# Reshaping an antibody against an Opitutae monooxygenase

The antibody Fv in this study covered a largely helical surface of the antibiotic biosynthesis monooxygenase from Opitutae. Acidic side chains mingled there with hydrophobic patches, a glycine linked two helices, and a strand lay alongside.

Target: MSHIVILEGSVPTDKLEACVELFAKNRLADTKTYDGCQSCLGAVNKSESVITLWTQWESAEHFDRYMEWRTERGDFAEVLSYFIGEPRITRSKLFFS

Starting antibody: VH: QVQLVQSGAEVKKPGSSVKVSCKASGGTFKNLAFSWVRQAPGQGLEWMGWIIIIYDVANYAQKFQGRVIITADESSNTAYMELNSLKSEDTAVYYCAKLPTNPNSKELVFAGFAFDIWGQGTMVTVSS VL: DIVLTQTPLSLPVSLGDQASISCRSSQSDEQFPGLNYPHWYLQKPGQSPKLLIYKTSNRLSGVPDRFSGSGSGTDFTLKISRVEAEDLGVYFCSQLSFSFRITFGAGTKLELK

Predicted complex (target, then binder):
Amino acid sequence: MSHIVILEGSVPTDKLEACVELFAKNRLADTKTYDGCQSCLGAVNKSESVITLWTQWESAEHFDRYMEWRTERGDFAEVLSYFIGEPRITRSKLFFS
Amino acid sequence: QVQLVQSGAEVKKPGSSVKVSCKASGGTFKNLAFSWVRQAPGQGLEWMGWIIIIYDVANYAQKFQGRVIITADESSNTAYMELNSLKSEDTAVYYCAKLPTNPNSKELVFAGFAFDIWGQGTMVTVSS
Amino acid sequence: DIVLTQTPLSLPVSLGDQASISCRSSQSDEQFPGLNYPHWYLQKPGQSPKLLIYKTSNRLSGVPDRFSGSGSGTDFTLKISRVEAEDLGVYFCSQLSFSFRITFGAGTKLELK
């Protein structure tokens, strides 16, 4: 059953463009090709300076392996450095698409 | 193999600052990441923060947010920890430690943010 | 931040004994189960800490096989099958939080009876 992971967080206005670029050209690009990733969407609300990522995975285990891989690279720590406070990360089972 | 050598012991007055250095030899410095950990006399280990040099990113324990600054100087292969507004409870041995790297891989692999190589420690004494 | 609770705080042994040290995490494994792993360090008197085991059960090169790590969820264990004199000292567990911050346990002193 497909597994949905949503990340949402506020980014300082002066860092927003750089954050979107990092996601689009690097972090989401390699996420999109990782084993078990079925969909990888990023959205920006410029007026609120908020980033939302929507990823869909073949299973929770595929996402767990992806997160271990991301953590070992240290580059998720770089991603987290863009946000004011901590982004909200939620995991759900897909029930309709 | 990477070796870490720290600056010498310091005696400081309350309200002052200290900046401890950690010079790395071996490896490619830009690919290193360092953590700072302190140990008060007779106490356990307390993590202060880390720096990942290639991303130019530091992260700090909540307790030290606003008082600690962790930096690196690539020209001297040296990491630094600066602790401001010193108090007597800041008396401790301060360690730098490196996160592991895979010497046979071009990709950074930090092994869950374990600390594989430690400096010898720097005693900082804060007394009036 | 994570709280890591080590038990016991002091563990008196005779040489040749089996020793078992517990580390319990306040961080739930529900959100990121593949990231809920400790590391284990030994600090001998007058020395810097040394890494023994990373990511629950992986022994660092040169660490004797009498050391083993195990556990899952929030409960983790370091075992020493036959304690030797060189094993005496303070053992610390550590864990990476999901916000990429580190916590150490309070330590377990392994000492002779």

All structures and binding changes were computed, and none was checked by measurement. HC and LC mark the antibody's heavy- and light-chain residues, numbered sequentially along each chain; residues without a prefix are the target's. Each trial modified the template, meaning the best design so far.

## Trial 1: HC I52F

HC I52, in CDR-H2, rested against G74. With phenylalanine there, predicted affinity was lower. The ring still touched G74, so the contacts left the drop unexplained.

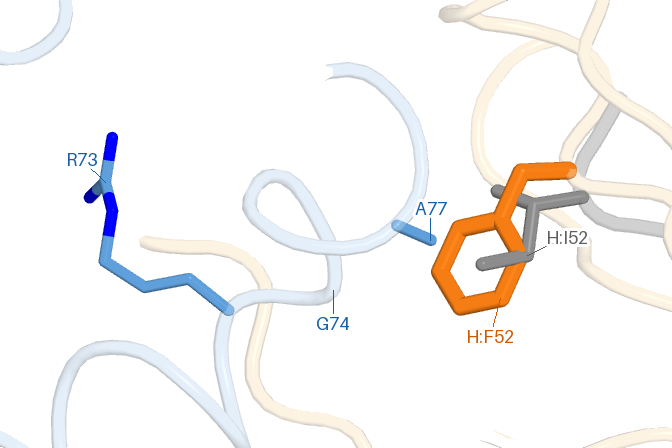
HC I52F near R73, G74 and A77, with the old side chain gray, the new one orange and target residues blue. In every panel, a dashed line is a polar contact in that particular model; only those that persist from model to model count as bonds in the text.

## Trial 2: HC Y55G

Also in CDR-H2, HC Y55 hydrogen-bonded to the R73 backbone and lay against G74, D75 and E78. The glycine variant was predicted to bind far worse. It could not be placed reliably, perhaps because an anchor was gone.

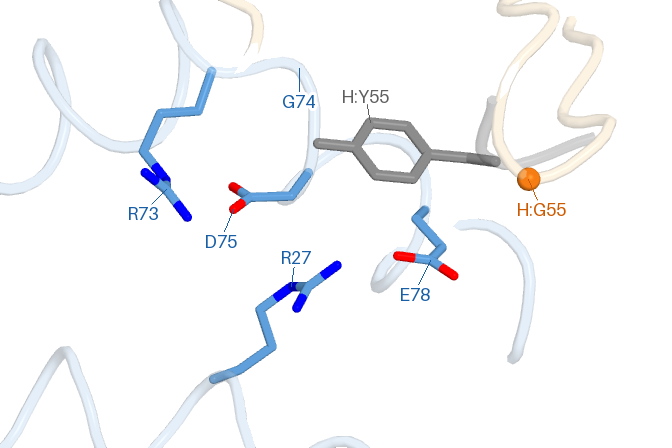
HC Y55G overlaid on the template's pose, near R73, G74, D75 and E78.

## Trial 3: LC G34W

LC G34, in CDR-L1, only grazed E68. Tryptophan was predicted to strengthen binding and entered the template. It packed against F63, M67 and E68 and hydrogen-bonded to T71, probably filling unused space along the helix. LC F32 gave up F63 and M67, while LC F98 gained F76, E86 and I89.

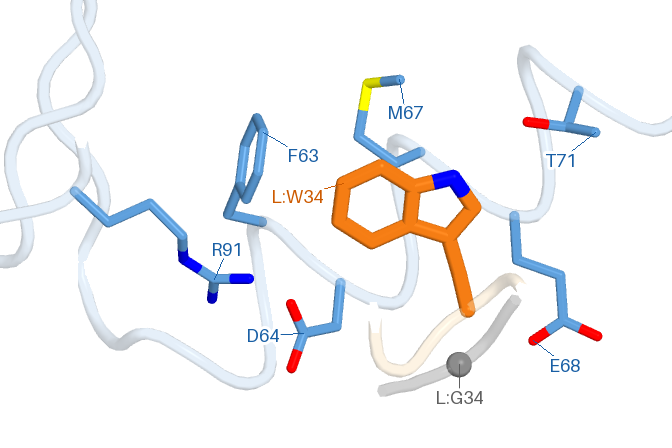
LC G34W beside F63, M67, E68 and T71.

## Trial 4: HC Y55G

In the new template, HC Y55 still held the R73 backbone, G74 and D75. Predicted affinity was again far lower with glycine, which made no lasting contact. The added tryptophan apparently could not compensate.

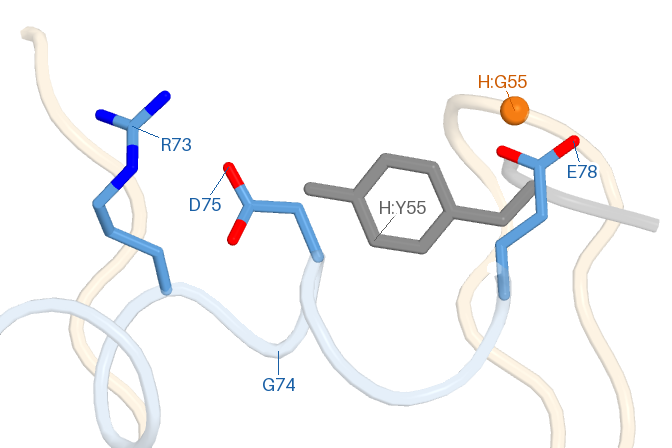
HC Y55G near R73, G74 and D75.

## Trial 5: LC Q31Y, LC Y37K and LC S99L

In CDR-L1, LC Q31 hydrogen-bonded to I89 and R91, and LC Y37 brushed E72; in CDR-L3, LC S99 touched E86. The combination was predicted to bind better and became the template. The new tyrosine lay along I89, T90 and R91, hydrogen-bonding to the last, the lysine formed a salt bridge with E68, and the leucine kept E86. Positive charge plausibly suited the acidic helix, though no replacement was tested alone.

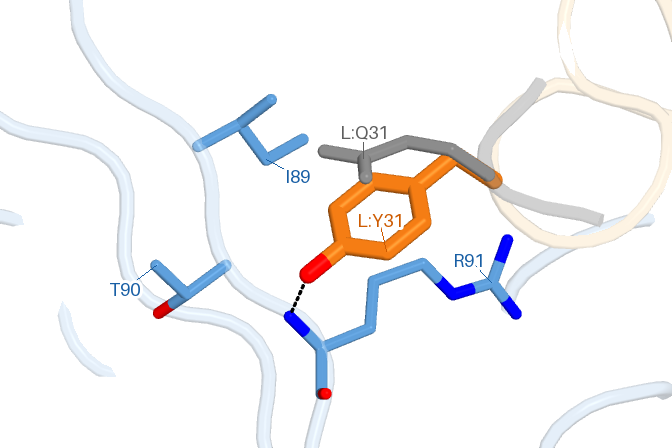
LC Q31Y beside I89, T90 and R91.

## Trial 6: HC F110V and LC F98L

HC F110 in CDR-H3 contacted R73 and G74, while LC F98 in CDR-L3 met L7, F76 and I89. Shrinking both was predicted to weaken binding. Valine traded R73 for E72, and leucine reached only E86 and I89. Either missing ring could have been responsible.

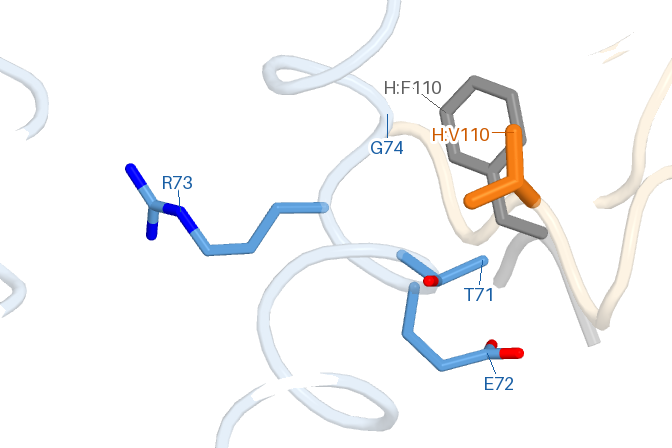
HC F110V near E72, R73 and G74.

## Trial 7: HC Y55F and LC L35D

HC Y55 leaned on D75 in this template, and LC L35 skimmed T71. The pair was predicted to bind much worse. Phenylalanine touched G74, D75 and E78, aspartate found no stable partner, and LC Y31 loosened from the strand. Negative charge near the acidic helix may have hurt, as may the lost hydroxyl.

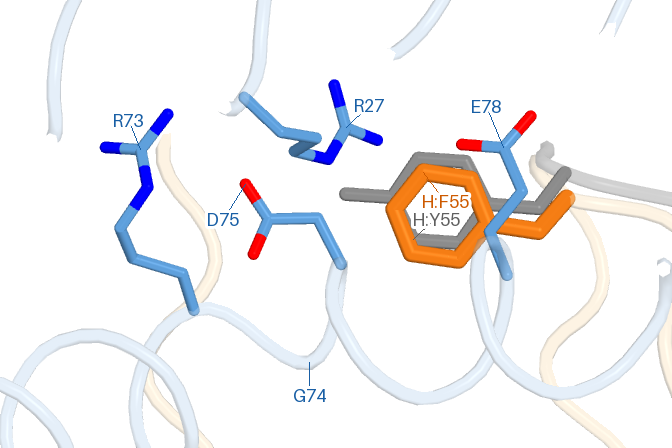
HC Y55F near G74, D75 and E78.

## Trial 8: HC A111L

HC A111, in CDR-H3, hydrogen-bonded to E72 through its backbone. Leucine left predicted affinity about the same and was not kept. The bond persisted, presumably because it needed no particular side chain.

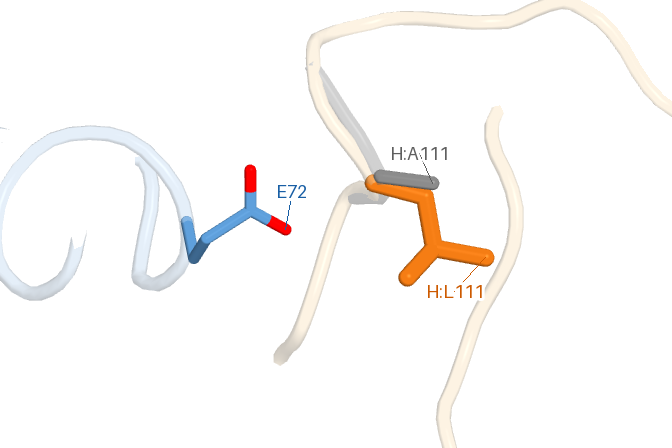
HC A111L beside E72.

## Trial 9: HC V109L

Nearby, HC V109 scarcely reached E72. Predicted binding hardly moved with leucine, and the template stood. The contact stayed marginal, suggesting that extra length had little to pack against.

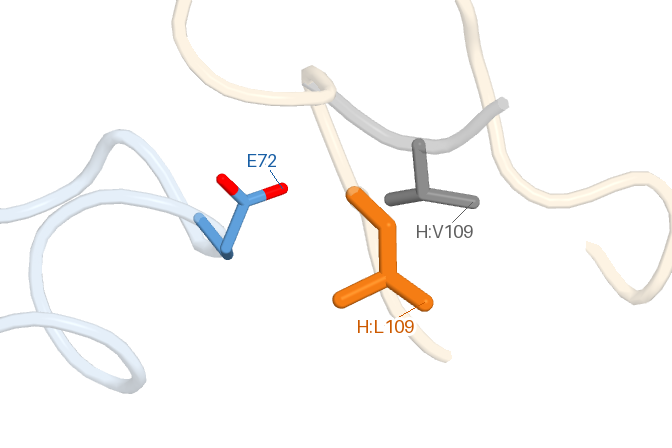
HC V109L beside E72.

## Trial 10: HC Y55L, HC A111L and LC F100W

HC Y55 touched D75, HC A111 bonded to E72, and LC F100 in CDR-L3 nestled among T71, G74, F76, A77 and L80. Predicted affinity was far lower after these replacements. Those contacts survived and tryptophan added R70, but LC F98 lost F76. Crowding or the missing tyrosine seemed the likelier causes, since HC A111L alone had been neutral.

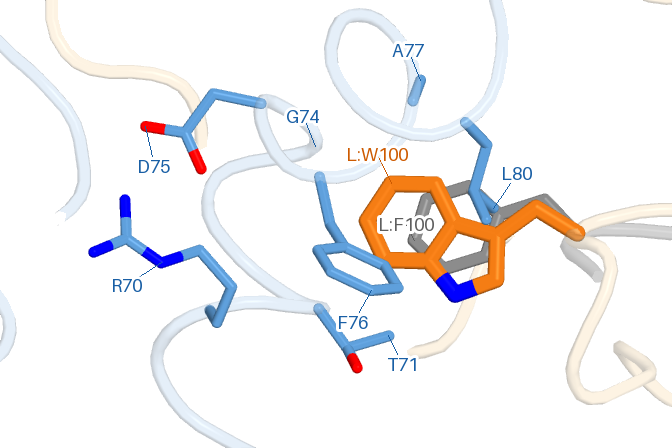
LC F100W among R70, T71, F76, A77 and L80.

## Trial 11: LC W34M

LC W34 covered F63, D64, M67 and E68 and hydrogen-bonded to T71. The methionine variant was predicted to bind worse. It lost F63 and the T71 bond, suggesting that a flexible hydrophobic chain could not match the broad indole ring and its NH donor.

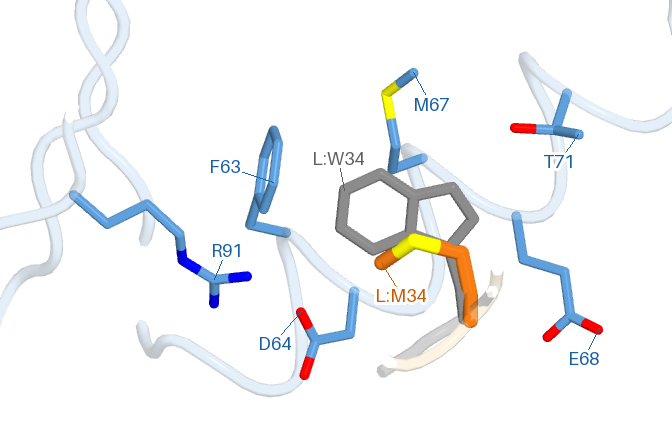
LC W34M beside F63, M67, E68 and T71.

## Trial 12: HC P103W

HC P103, in CDR-H3, had no consistent target contact. Tryptophan was predicted to bind about equally well and was not retained. It too stayed clear of the target, and gains and losses elsewhere may have cancelled out.

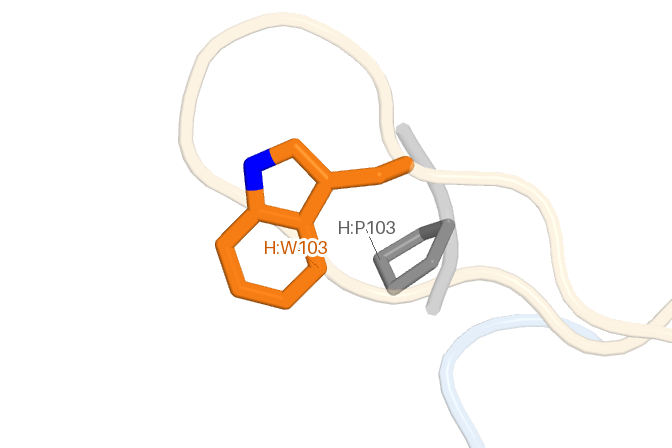
HC P103W, with the old antibody overlaid on the new pose and no target residue close enough to draw.

## Trial 13: HC I52L and HC P100L

HC I52 now only brushed G74 and A77, and HC P100 in CDR-H3 made no regular contact. Together, the leucines were predicted to strengthen binding, and both joined the template. HC L52 settled against G74, while HC L100 stayed off the target. A closer fit or an altered loop might have helped, but the contacts did not settle which.

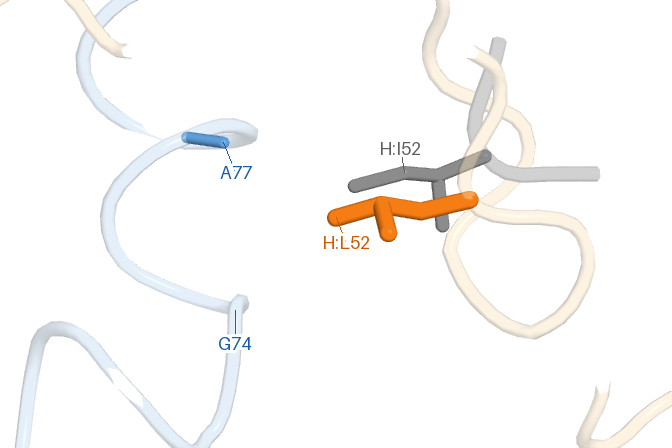
HC I52L beside G74 and A77.

## Trial 14: LC F98S

LC F98 sat against L7, F76 and I89. With serine, predicted affinity was lower. The small polar side chain merely grazed L80, and LC Y31 and LC F32 both lost I89, suggesting that the ring had supported a shared hydrophobic cluster.

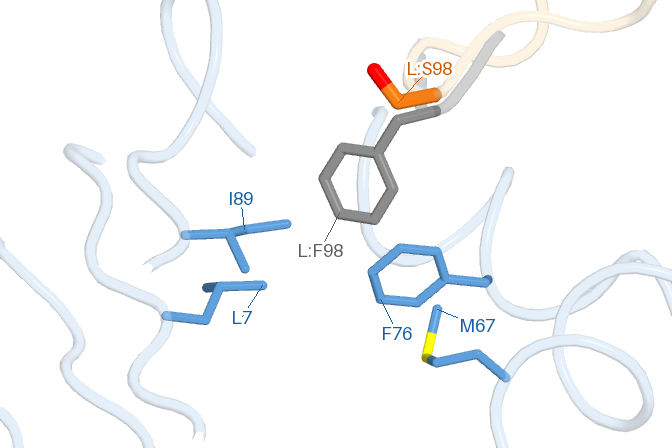
LC F98S near L7, F76 and I89.

## Trial 15: HC Y55R, HC F110L and LC K37R

HC Y55 engaged R73, G74, D75 and E78, HC F110 held E72 and R73, and LC K37 paired with E68. This variant was predicted to bind worse. LC R37 preserved the salt bridge, but HC L110 lost R73. HC R55 kept its bond to the R73 backbone while bringing like charges together, a possible source of repulsion.

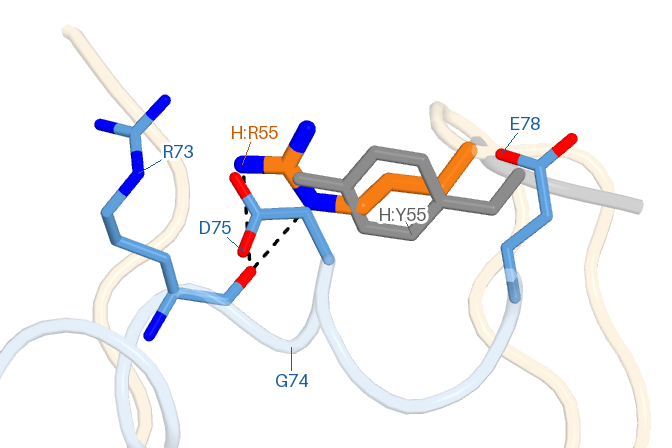
HC Y55R near R73, G74, D75 and E78.

## Trial 16: LC Y31V, LC W34G and LC K37Y

LC Y31 lined the strand, LC W34 covered the helix around M67, and LC K37 bridged to E68. Replacing all three was predicted to weaken binding greatly. Valine retained only R91, glycine hardly reached E68, and tyrosine hydrogen-bonded to E72 instead. LC F98 also lost its hydrophobic partners. The missing tryptophan probably contributed, given its earlier tests alone.

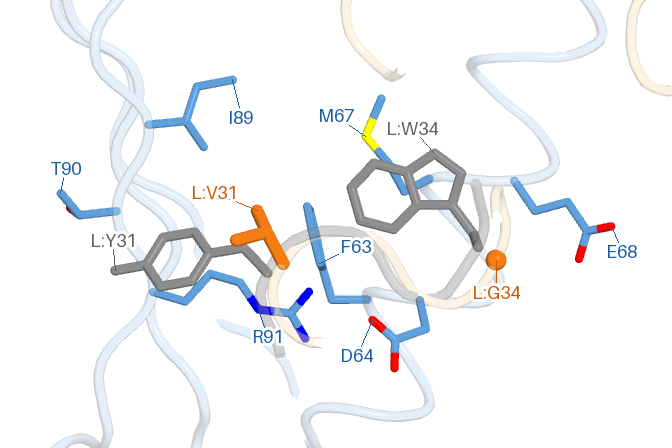
LC Y31V and LC W34G near F63, M67, E68, I89 and R91.

## Trial 17: LC Y31Q and LC L35M

LC Y31 spanned I89 through R91, while LC L35 lightly touched T71. Predicted affinity was lower for the pair. Glutamine hydrogen-bonded to the strand without packing against it, and methionine met T71. LC F32 lost I89 and LC F98 lost L7, so either replacement may have disturbed its neighbours.

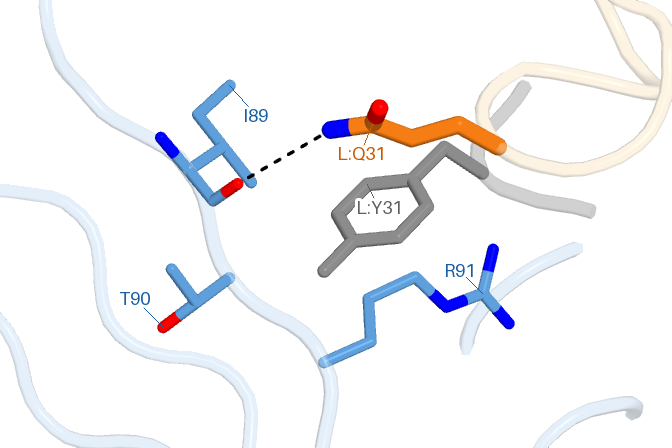
LC Y31Q beside I89, T90 and R91.

## Trial 18: HC W50M and LC Y31S

HC W50 in CDR-H2 rested on A77, and LC Y31 on I89 through R91. Predicted binding was essentially unchanged, as was the template. Methionine made no steady contact, and serine kept just its backbone bond to R91. Neither ring seemed essential in this combination.

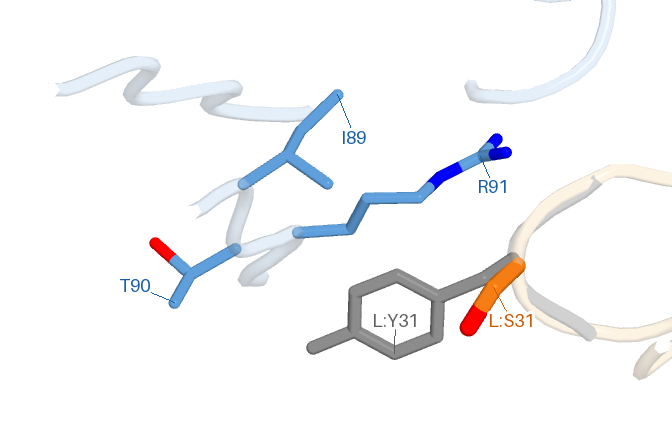
LC Y31S beside I89, T90 and R91.

## The final design and what the target favored

The best design came from trial 13 and was predicted to bind far better than the start, with a confidently modelled interface. It carried HC I52L, HC P100L, LC Q31Y, LC G34W, LC Y37K and LC S99L.

Final antibody: VH: QVQLVQSGAEVKKPGSSVKVSCKASGGTFKNLAFSWVRQAPGQGLEWMGWILIIYDVANYAQKFQGRVIITADESSNTAYMELNSLKSEDTAVYYCAKLLTNPNSKELVFAGFAFDIWGQGTMVTVSS VL: DIVLTQTPLSLPVSLGDQASISCRSSQSDEYFPWLNKPHWYLQKPGQSPKLLIYKTSNRLSGVPDRFSGSGSGTDFTLKISRVEAEDLGVYFCSQLSFLFRITFGAGTKLELK

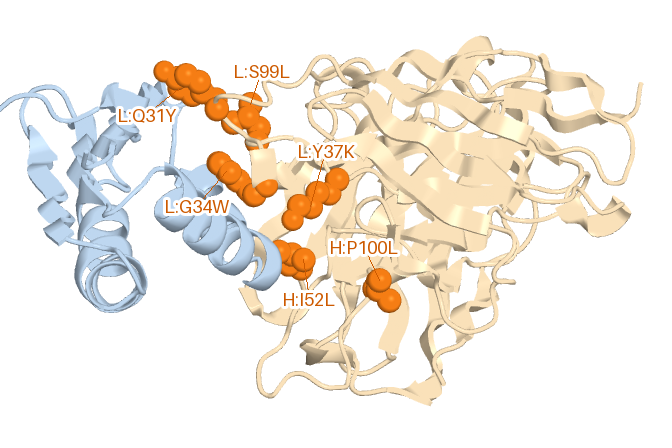
The final complex, with the target pale blue, the antibody pale orange and the changed side chains as orange spheres.

The predictions most clearly favored three aromatics: HC Y55 by R73 through D75, LC W34 against F63, M67 and T71, and LC F98 on L7, F76 and I89. Combined replacements gave less direct support to a positive LC K37 facing E68, an aliphatic HC L52 over G74, and phenylalanine at LC position 100 beside A77 and L80. Backbone bonds held E72 and R91, and some side chains there could vary.

The predictions argued against shrinking the three aromatic anchors or placing phenylalanine at HC position 52. More tentatively, they disfavored an acid near the acidic helix, an arginine beside R73 and extra bulk at LC position 100.